# Reading an antibody's grip on a HigA antidote protein

The target is a HigA family addiction module antidote protein from Pseudomonadota: MSLVTHPSHPGEVLMELYLLPLEMSMITLAKRLDVPRTRIERLVRGQTALSADTAMRLAAFFETTPEFWMNLQRAWDLACVRETVDLSGIRPLEKKLGQAVEPPPMLGAIQAN

The starting binder is an antibody Fv, heavy chain then light chain, each numbered sequentially from its own first residue: VH: EVQLQQSGAELVKPGASVKLSCTASGFTFGVTLLHWVKQRPEKGLEWIGRIFPKFGVPKYDPKFQDKATITADTSSNTAYLQLSSLTSEDTAVYYCAGTFLINLAYWGQGTTLTVSS VL: DIQMTQSPASLSASVGETVTITCRASGNIDNRLAWYQQKQGKSPQLLVYNAKYLVDGVPSRFSGSGSGTQYSLKINSLQPEDFGSYYCQHASSNPGTFGGGTKLEIK

Structure prediction before any mutation:
Amino acid sequence: MSLVTHPSHPGEVLMELYLLPLEMSMITLAKRLDVPRTRIERLVRGQTALSADTAMRLAAFFETTPEFWMNLQRAWDLACVRETVDLSGIRPLEKKLGQAVEPPPMLGAIQAN
Amino acid sequence: EVQLQQSGAELVKPGASVKLSCTASGFTFGVTLLHWVKQRPEKGLEWIGRIFPKFGVPKYDPKFQDKATITADTSSNTAYLQLSSLTSEDTAVYYCAGTFLINLAYWGQGTTLTVSS
Amino acid sequence: DIQMTQSPASLSASVGETVTITCRASGNIDNRLAWYQQKQGKSPQLLVYNAKYLVDGVPSRFSGSGSGTQYSLKINSLQPEDFGSYYCQHASSNPGTFGGGTKLEIK
């Protein structure tokens, strides 16, 4: 499964795929996660990154993996950088013959469990 | 890869009920919400409703509130659409669709329902 | 609820022409618009998400644009495989109705 070229912010995923379908307010979520209300509000608005601390709390509450949430943030960060970064001046490291770089693990798809 | 496999065509009489199924394969964790869509002949697509299978929470278009019941069984990766009090207006192809994020990225092959005397 | 008004309802065009399909939302949807293609006898397929991003594998002759309440799908240099029906939808967890559809036929 290939990555979507422009993923959604993790806060949009939280709002659209969890809070809205469950009819749960940001205030209620913040109380259940034992975090300040403003942390959830900024996350949902896309103003802050989803931290590892928040990922662990969301995973415990919604019974997901914390990696699910961190992978959303990783995909978002890379997509944003791809839209703005200029890599034309960076040349690959020269390789010796006969040594292949193994491809990354198949963890690039967004996963919910 | 994700695939949604729907149950076979149904021929039913007016007034009966029918239960259509949609089973996910390939993996289950990339489909957070599962939707049902109706398409009558020569008509467009109509959204019926969706379910959050993990928590069993459905939501319906008001037009289908008294017609449709959406359920899910996470142990079999299967969602269901039950239609009651069938009339000729229920004759249609019914699609299940899963989300990638908020967009309907995964579609089943459709189930044809014919309601005929 | 957000209602989607799609035009035209049908469109005849020749291979190689450029066509534009439009979709108007009854209120601001903040680029949460999806475009679907349905070829005859097949399930719908997602083409465009968030108004302008192509799903992997969709040819670059397709482009989505718009903002606020007005959105368009443009198909440059039509190919035989592009004929079929196209639908817009406000993409959300509680999506509104689909647009009425546009049947794109070969002239």
């Amino acid at each position: 499964m290939s990555l979507v070229t422009h993923p959604s912010h993790p806060g949009e995923v939280l709002m659209e795929l969890y809070l809205l379908p469950l009819e749960m307010s940001m205030i209620t979520l913040a109380k259940r996660l034992d975090v300040p209300r403003t942390r959830i509000e900024r996350l949902v608005r896309g103003q802050t990154a989803l931290s590892a601390d928040t990922a662990m709390r969301l995973a415990a509450f919604f019974e997901t993996t914390p990696e699910f949430w961190m992978n959303l943030q990783r995909a978002w960060d890379l997509a944003c950088v791809r839209e703005t970064v200029d890599l034309s001046g960076i040349r690959p490291l020269e390789k010796k013959l006969g040594q292949a770089v193994e491809p990354p693990p198949m963890l690039g798809a967004i996963q919910a469990n | 890869e994700v695939q949604l496999q729907q149950s076979g065509a149904e021929l039913v009489k007016p007034g009966a009920s029918v239960k259509l199924s949609c089973t996910a394969s390939g993996f289950t964790f990339g489909v957070t919400l599962l939707h049902w869509v109706k398409q009558r002949p020569e008509k467009g697509l109509e959204w019926i409703g969706r379910i959050f299978p993990k928590f069993g929470v459905p939501k319906y278009d008001p037009k289908f509130q008294d017609k449709a019941t959406i359920t899910a069984d996470t142990s079999s990766n299967t969602a269901y659409l039950q239609l009651s009090s069938l009339t000729s207006e229920d004759t249609a192809v019914y699609y299940c669709a899963g989300t990638f994020l908020i967009n309907l990225a995964y579609w089943g092959q459709g189930t044809t329902l014919t309601v005929s005397s | 609820d957000i209602q989607m008004t799609q035009s035209p309802a049908s469109l005849s065009a020749s291979v190689g022409e450029t066509v534009t399909i439009t979709c108007r939302a009854s209120g601001n949807i903040d680029n949460r618009l999806a475009w679907y293609q349905q070829k005859q006898g097949k399930s719908p397929q997602l083409l465009v998400y968030n108004a302008k991003y192509l799903v992997d594998g969709v040819p670059s002759r397709f482009s989505g644009s718009g903002s606020g309440t007005q959105y368009s799908l443009k198909i440059n240099s039509l190919q035989p495989e592009d004929f079929g029906s196209y639908y817009c939808q406000h993409a959300s967890s509680n999506p509104g109705t689909f647009g009425g559809g546009t049947k794109l036929e070969i002239k």

Every structure and every change in binding described here was computed by a structure prediction model, and nothing was measured in the lab.

## Heavy CDR-H1 and CDR-H2, facing L17 to L22 and F62 to E63

The first variant carried two heavy-chain mutations, T32Y in CDR-H1 and K54F in CDR-H2. With both introduced, the predicted verdict for binding was impairment. In the starting design, heavy K54 used its side chain to hydrogen-bond to the backbone of the target's F62 and E63, and it also rested against E63. F54 kept only the contact with E63. Heavy T32 had merely grazed the target's A112, and Y32 found nothing lasting, although heavy F55 picked up the target's Y18. Phenylalanine cannot make lysine's hydrogen bonds, which may be why the variant slipped, but the two mutations were not separated. The starting design remained the incumbent.

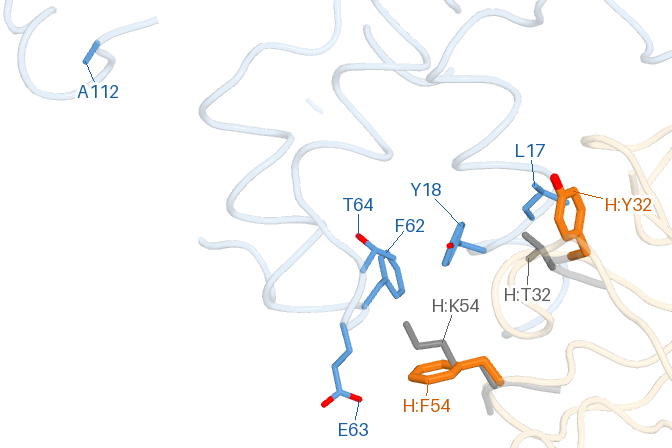
Heavy K54F and T32Y, with the old side chains in gray, the new ones in orange and the target's L17, Y18, F62, E63, T64 and A112 in blue. Here and below, any dashes link polar atoms that lie close in one sampled model; a bond that most other predictions lack is treated as absent in the text.

Next came heavy L33H together with two light-chain mutations, Y49E and Y53R. This trio was likely a wash for binding, by the model's estimate. Heavy L33 sat against the target's L17 and P21. H33 stayed there and added a side-chain hydrogen bond to the backbone of L17. Light Y49 had packed on the target's V4 and H6 and hydrogen-bonded to H6's backbone, whereas E49 only skimmed H6. Light R53 held on to H6, as Y53 had. The whole pose moved, costing heavy K54 its bond to F62 and heavy F100 its contact with V4. Gains and losses may simply have cancelled. The incumbent stayed.

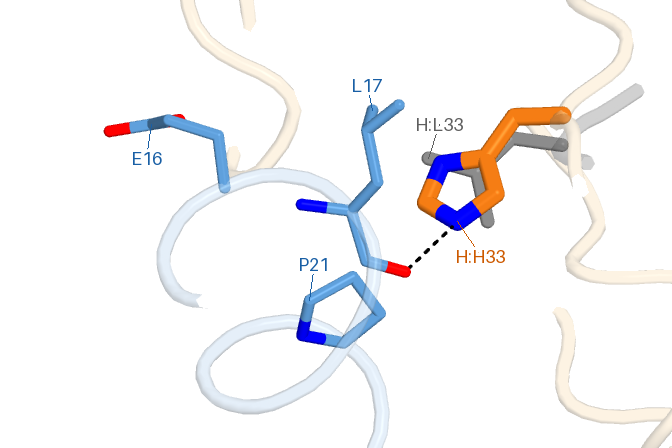
Heavy L33H beside the target's E16, L17 and P21.

The following variant had a single mutation, heavy F52H in CDR-H2. Should the binder carry it, the model expected its affinity for the target to rise. F52 had lain against the target's Y18 and L22. H52 packed on P21 instead, and its side chain hydrogen-bonded to the backbone of L17. Around it, heavy F55 gained contact with Y18 and heavy V57 with L22. A plausible reading is that histidine, being polar, could satisfy a backbone group that phenylalanine could not. F52H was carried forward, and this variant became the new incumbent.

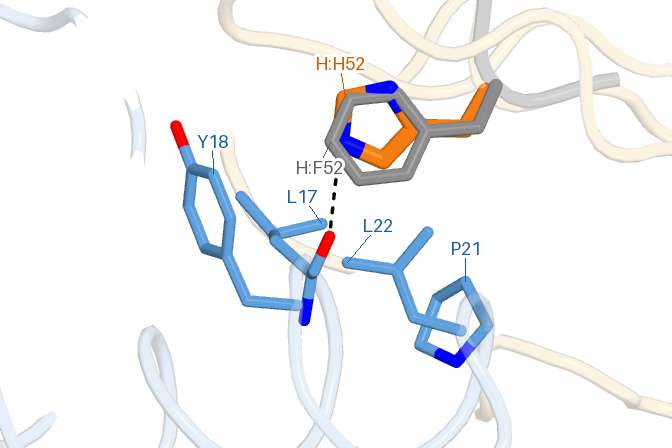
Heavy F52H beside the target's L17, Y18, P21 and L22.

## Where the two chains meet the target's N-terminal loop and helix

On that background, three mutations went in together: heavy F55M, heavy A105G and light Y49R. If all three were introduced, the predicted verdict was impairment. In the incumbent, heavy F55 touched the target's Y18, L22 and F62, and M55 kept only L22. Light R49 retained a side-chain hydrogen bond to H6's backbone and added one to S8, but lost the packing on V4 and H6 and the bond to T5's backbone. Heavy residue 105 grazed the target's L3 either way. Heavy K54 exchanged its bond to F62's backbone for a salt bridge with E63. The lost aromatic contacts at 55 may have mattered, though the trio does not isolate them. None of the three was kept.

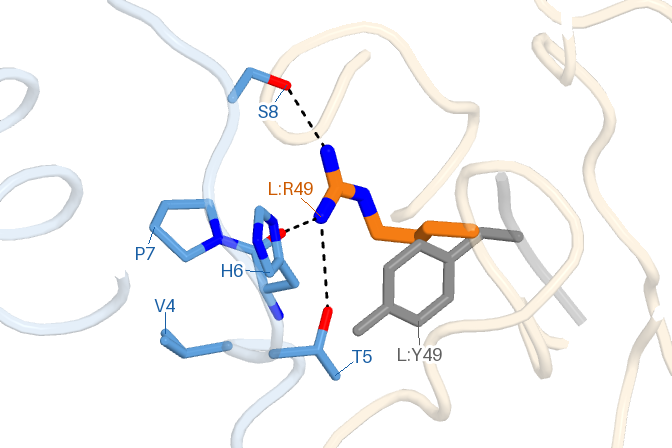
Light Y49R beside the target's V4, T5, H6, P7 and S8.

Two light-chain mutations followed, Y53H in CDR-L2 and S93D in CDR-L3. The pair was likely a serious setback, with predicted binding far worse. H53 still rested on the target's H6, as Y53 had. The larger change was at 93. S93 met the target's E16 with a hydrogen bond from its own backbone and with side-chain hydrogen bonds to both E16's backbone and its side chain. D93 kept only the bond from its backbone, while packing on L20 and P21. Aspartate and glutamate are both normally negative, so repulsion is a reasonable suspicion. The incumbent was unchanged.

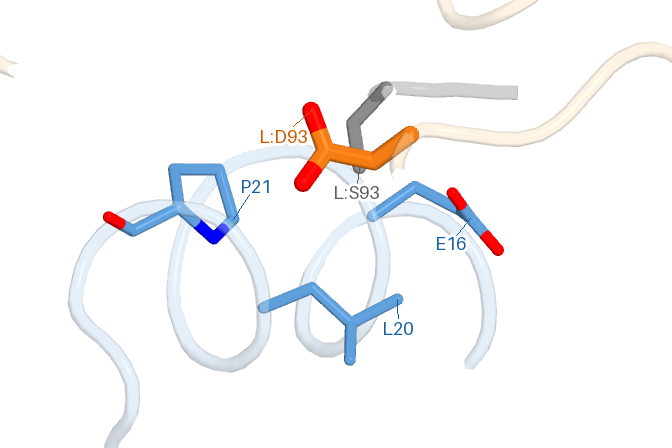
Light S93D beside the target's E16, L20 and P21.

Then came three heavy-chain mutations, R50K in CDR-H2 with F100I and L101W in CDR-H3. Should the binder carry them, its predicted affinity would fall. Yet the listed contacts survived: K50 stayed on the target's P21, I100 on V4 and W101 on V13, just where R50, F100 and L101 had been. The contacts do not explain this result, and nothing here says which mutation was responsible. The incumbent held its place.

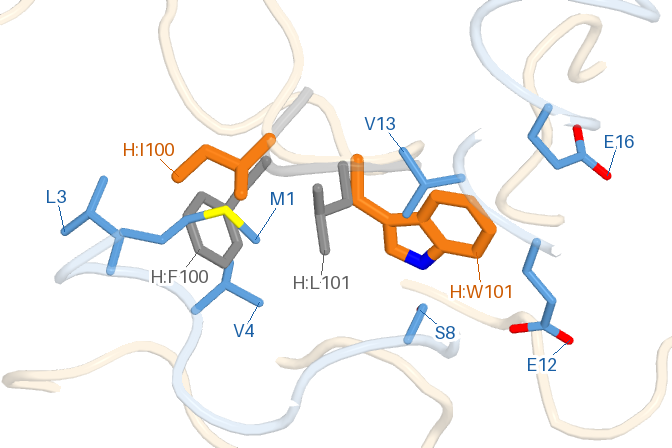
Heavy L101W and F100I beside the target's M1, L3, V4, S8, E12, V13 and E16.

The next variant changed one residue, light Y53K. With it introduced, the model's verdict for binding was impairment. Y53 had packed on the target's H6, and K53 did the same. Elsewhere the contacts even grew, as heavy K59 formed a salt bridge with the target's E23 and heavy L101 reached L17. The contact picture therefore gives no reason for the decline, a useful reminder that more contacts need not mean a better prediction. Y53 stayed.

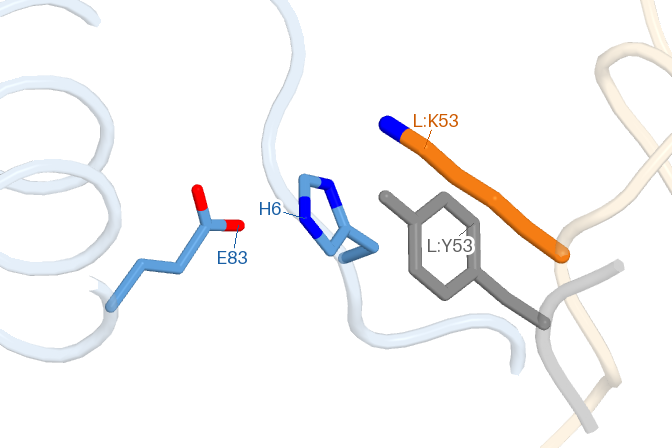
Light Y53K beside the target's H6 and E83.

## CDR-H2 and its neighbors, from the helix to the loop

Another trio combined heavy H52Y, heavy F100V and light Y49I. It was likely a major setback, with binding predicted to be far weaker. Heavy Y52 actually kept the side-chain hydrogen bond to L17's backbone and the contact with P21, and added packing on L17. Heavy V100 moved from the target's V4 to L3. Light I49 only brushed H6, losing the packing on V4 and the hydrogen bonds to the backbones of T5 and H6. Heavy K54, F55 and V57 each lost a contact as well, while light Y53 gained a hydrogen bond to E83. Losses spread so widely may account for the drop, but no single mutation can be blamed. The incumbent was retained.

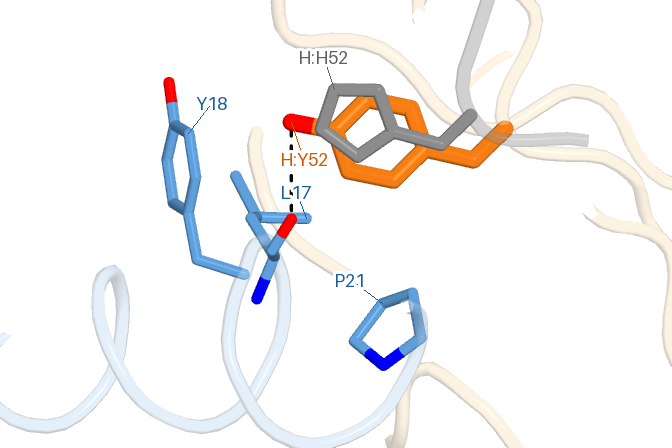
Heavy H52Y beside the target's L17, Y18 and P21.

Heavy F55P was then tried alone. Should the binder carry it, the model expected affinity for the target to fall a long way. F55 had covered the target's Y18, L22 and F62, and P55 reached only L22. Next door, heavy K54 lost its hydrogen bonds to the backbones of F62 and E63 and formed a salt bridge with E63 instead. New contacts from heavy H52 to Y18 and heavy F100 to L3 did not rescue the prediction. Proline is smaller and has no aromatic ring, so it probably could not cover the same greasy surface. F55 remained in the incumbent.

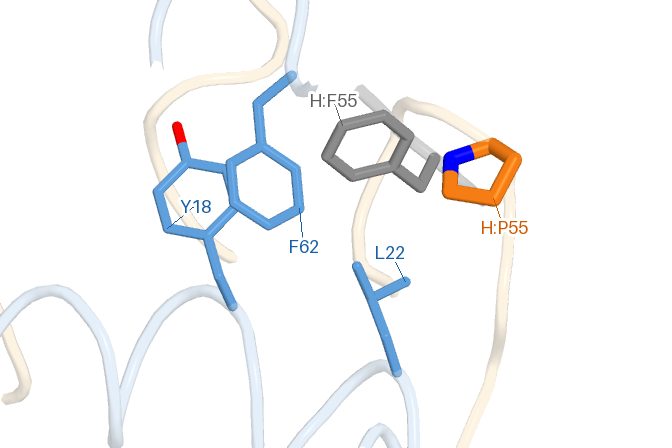
Heavy F55P beside the target's Y18, L22 and F62.

The next variant paired heavy G30H with light Y49F. With both introduced, the predicted verdict was no real change. Heavy G30 had only grazed the target's Y18, and H30 made no steady contact. Light F49 lost the hydrogen bonds to the backbones of T5 and H6 and the packing on V4, but stayed on H6 and added S2 and L3. Nearby, heavy F100 gained L3, while heavy Y106 and light V55 lost it. Phenylalanine lacks tyrosine's hydroxyl but keeps the ring, so new nonpolar contact may have offset the missing bonds. Neither mutation was adopted.

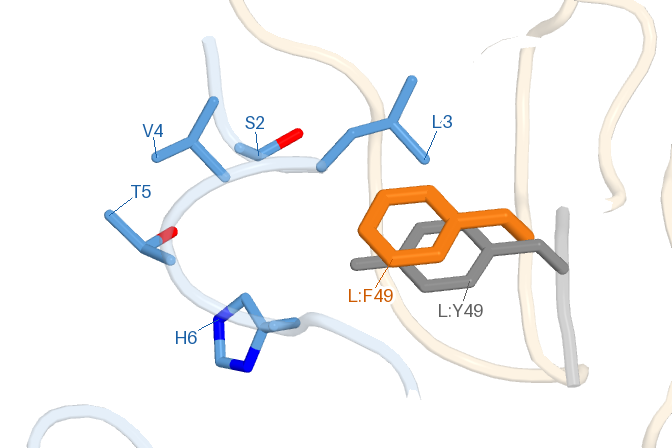
Light Y49F beside the target's S2, L3, V4, T5 and H6.

Heavy I102Y, heavy Y106V and light Y53S were tested together. The trio was likely a setback by the model's reckoning. Heavy Y102 stayed on the target's E16 and added a hydrogen bond to E12. Against that, V106 let go of the target's L3 and light S53 let go of H6. Two backbone hydrogen bonds also vanished, from light D56 to L3 and from light S93 to E16. Valine and serine are smaller than tyrosine, and their lost reach may have outweighed the new bond at 102. The incumbent was kept.

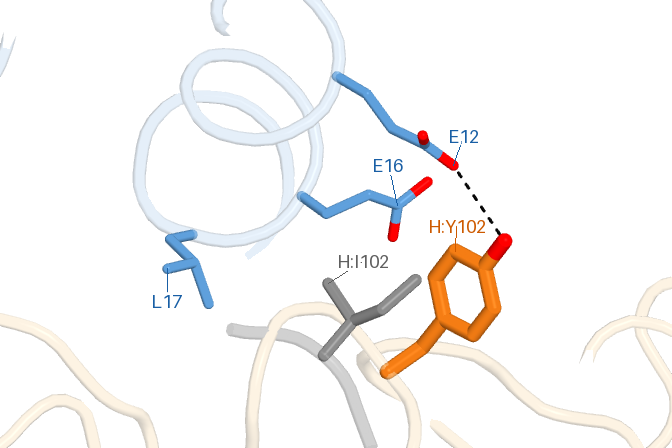
Heavy I102Y beside the target's E12, E16 and L17.

Heavy P53L and L104K made up the next variant. Should the binder carry them, its predicted affinity would fall. Neither position touched the target before or after. The pose shifted, however. Heavy K54 lost its bond to F62's backbone, F100 its contact with V4 and L101 its contact with V13, while H52 gained L22, K59 a salt bridge with E23 and I102 a contact with S8. Any effect was presumably indirect, through that shift. Both original residues stayed.

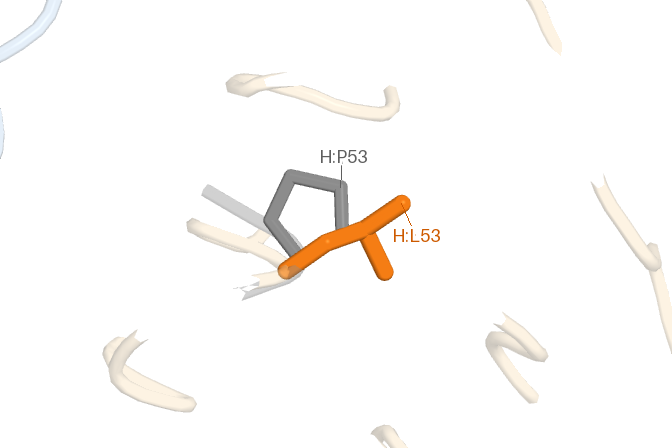
Heavy P53L, with no target residue close enough to be drawn.

## Heavy L33, light S93 and the E12/E16 face

Heavy L33W was a single mutation. With it introduced, the predicted verdict was severe impairment. L33 had nestled against the target's L17 and P21. For W33 the model could not settle on a trustworthy placement, so there are no new contacts to interpret. Tryptophan is far bulkier than leucine, and crowding is a fair guess but no more. L33 was retained.

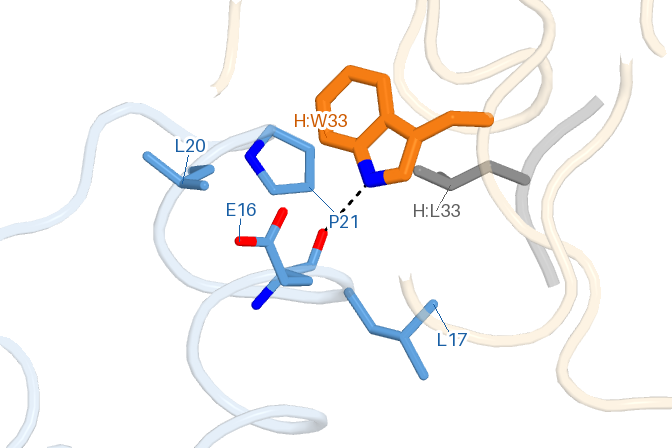
Heavy L33W beside the target's E16, L17, L20 and P21.

Light Y49N and S93A came as a pair. They were likely a wash. N49 only skimmed the target's V4, T5 and H6, giving up Y49's packing and hydrogen bonds. A93 lost the side-chain bonds to E16, yet kept the hydrogen bond from its own backbone and the contact with P21. On contacts alone one would have expected a decline, so they do not explain the tie. Alanine is uncharged, which at least fits the suspicion that charge was the trouble with S93D. The incumbent stayed as it was.

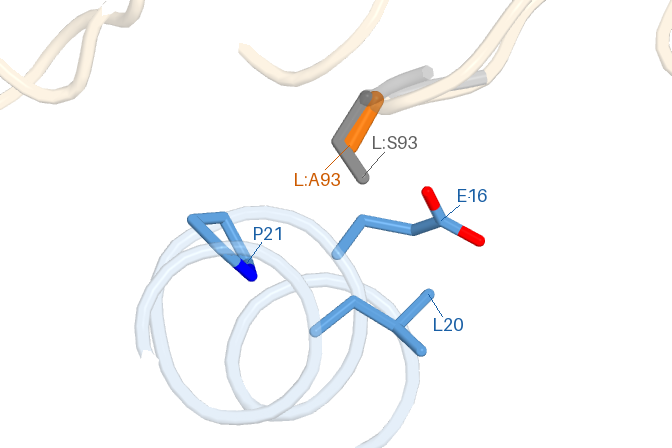
Light S93A beside the target's E16, L20 and P21.

Three mutations then arrived together: heavy F29L, heavy I102V and light R32K. Should the binder carry them, its affinity for the target was predicted to rise. Heavy residue 29 touched nothing on the target in either form, and V102 packed on E16 as I102 had. Light R32 had bridged both E12 and E16, and K32 kept only the salt bridge with E12. Heavy L101 gained contacts with E12 and L17, which may have helped. The trio cannot say which mutation mattered. All three were carried forward into a new incumbent.

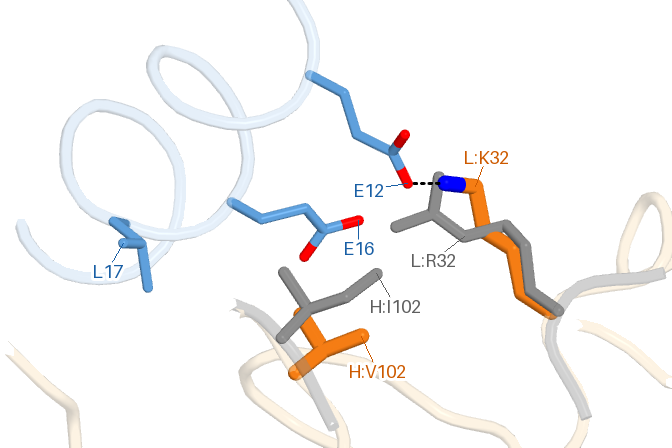
Light R32K and heavy I102V beside the target's E12, E16 and L17.

## CDR-H3 against the first residues of the target

Heavy H52G and F100L were next. With both introduced, the predicted verdict was marked impairment. G52 lost the hydrogen bond to L17's backbone and the packing on P21. Heavy L33 and R50 also came away from P21, and K54 dropped its bond to F62's backbone. L100, by contrast, stayed on V4. Glycine has no side chain to replace what histidine did, a likely part of the story, though F100L was present too. The incumbent survived.

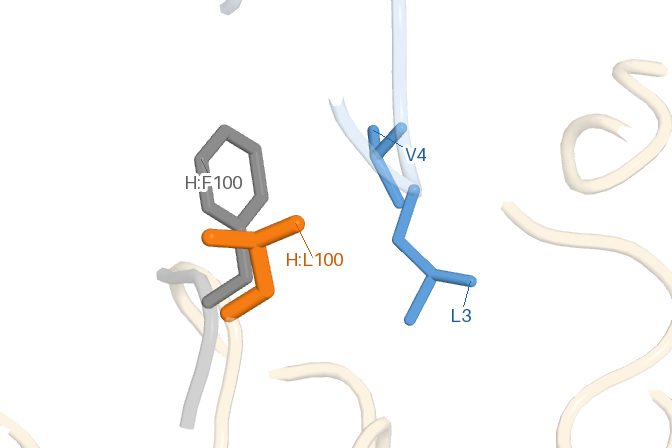
Heavy F100L beside the target's L3 and V4.

Heavy G30L was then combined with light D56F. The pair was likely a wash. G30 had only grazed the target's N113, and L30 made no steady contact. At light 56, aspartate and phenylalanine alike packed on the target's L3 and shared a backbone-to-backbone hydrogen bond with it. Because that bond does not use the side chain, its survival is unsurprising. Light Y49 gained a hydrogen bond to T5, with no predicted benefit overall. Neither mutation was kept.

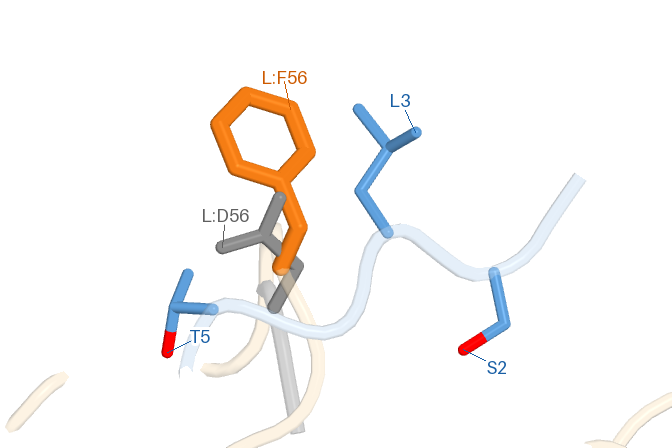
Light D56F beside the target's S2, L3 and T5.

Heavy F100D and A105G went in together. Should the binder carry them, the model expected its affinity for the target to rise. F100 had packed on V4. D100 kept that contact and added side-chain hydrogen bonds to S2 and to the backbone of L3. G105 grazed L3, just as A105 had, and heavy Y106 gained a hydrogen bond to M1's backbone. Aspartate's polar side chain probably suits the polar groups here better than phenylalanine did, though A105G came along with it. Both mutations were carried forward.

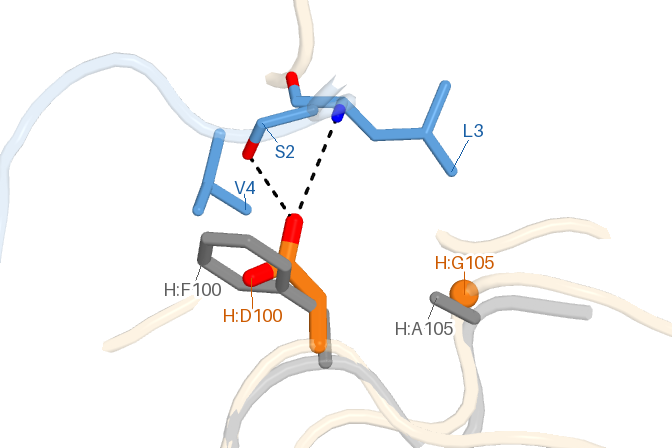
Heavy F100D and A105G beside the target's S2, L3 and V4.

## The final design

That last incumbent was the overall best, predicted to bind far better than the start. It carried heavy F29L, F52H, F100D, I102V and A105G, plus light R32K.

Final design, heavy chain then light chain: VH: EVQLQQSGAELVKPGASVKLSCTASGFTLGVTLLHWVKQRPEKGLEWIGRIHPKFGVPKYDPKFQDKATITADTSSNTAYLQLSSLTSEDTAVYYCAGTDLVNLGYWGQGTTLTVSS VL: DIQMTQSPASLSASVGETVTITCRASGNIDNKLAWYQQKQGKSPQLLVYNAKYLVDGVPSRFSGSGSGTQYSLKINSLQPEDFGSYYCQHASSNPGTFGGGTKLEIK

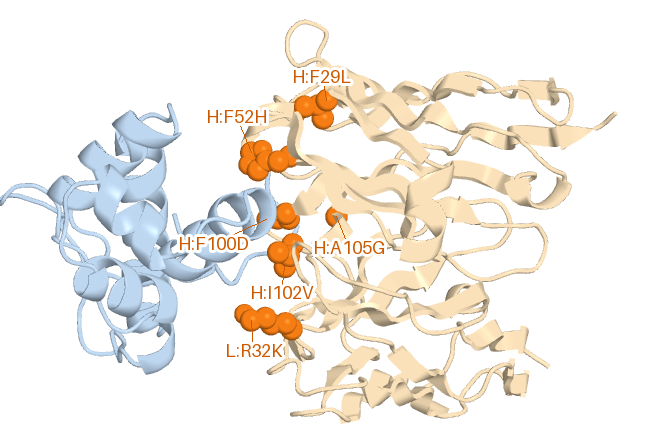
The whole final complex, with the target in pale blue, the binder in pale orange and the side chains that differ from the start as orange spheres.

## What this target wants from a binder

The predictions favor a compact nonpolar residue at heavy 33, against the target's L17 and P21. Tryptophan there did badly, while histidine was tolerated in company. At heavy 52 they favor histidine, which hydrogen-bonds to L17's backbone. Glycine and tyrosine both appeared in much weaker variants, though never alone. Heavy 55 wants a broad aromatic side chain over Y18, L22 and F62, and proline should be avoided. Heavy K54 is worth keeping for its bonds to the backbones of F62 and E63, although its replacement was tested only alongside another mutation.

In CDR-H3, a small acidic residue at 100 looked best, reaching S2 and L3, with the caveat that A105G accompanied it. Small nonpolar residues at 102 sat well on E16.

On the light chain, a positive charge at 32 suits E12. At 93, a small uncharged residue seems safest beside E16, and aspartate is best avoided. Tyrosine at 53 is favored over lysine, for reasons the contacts do not show. Position 49 looked forgiving: glutamate, phenylalanine and asparagine each appeared in variants that merely tied.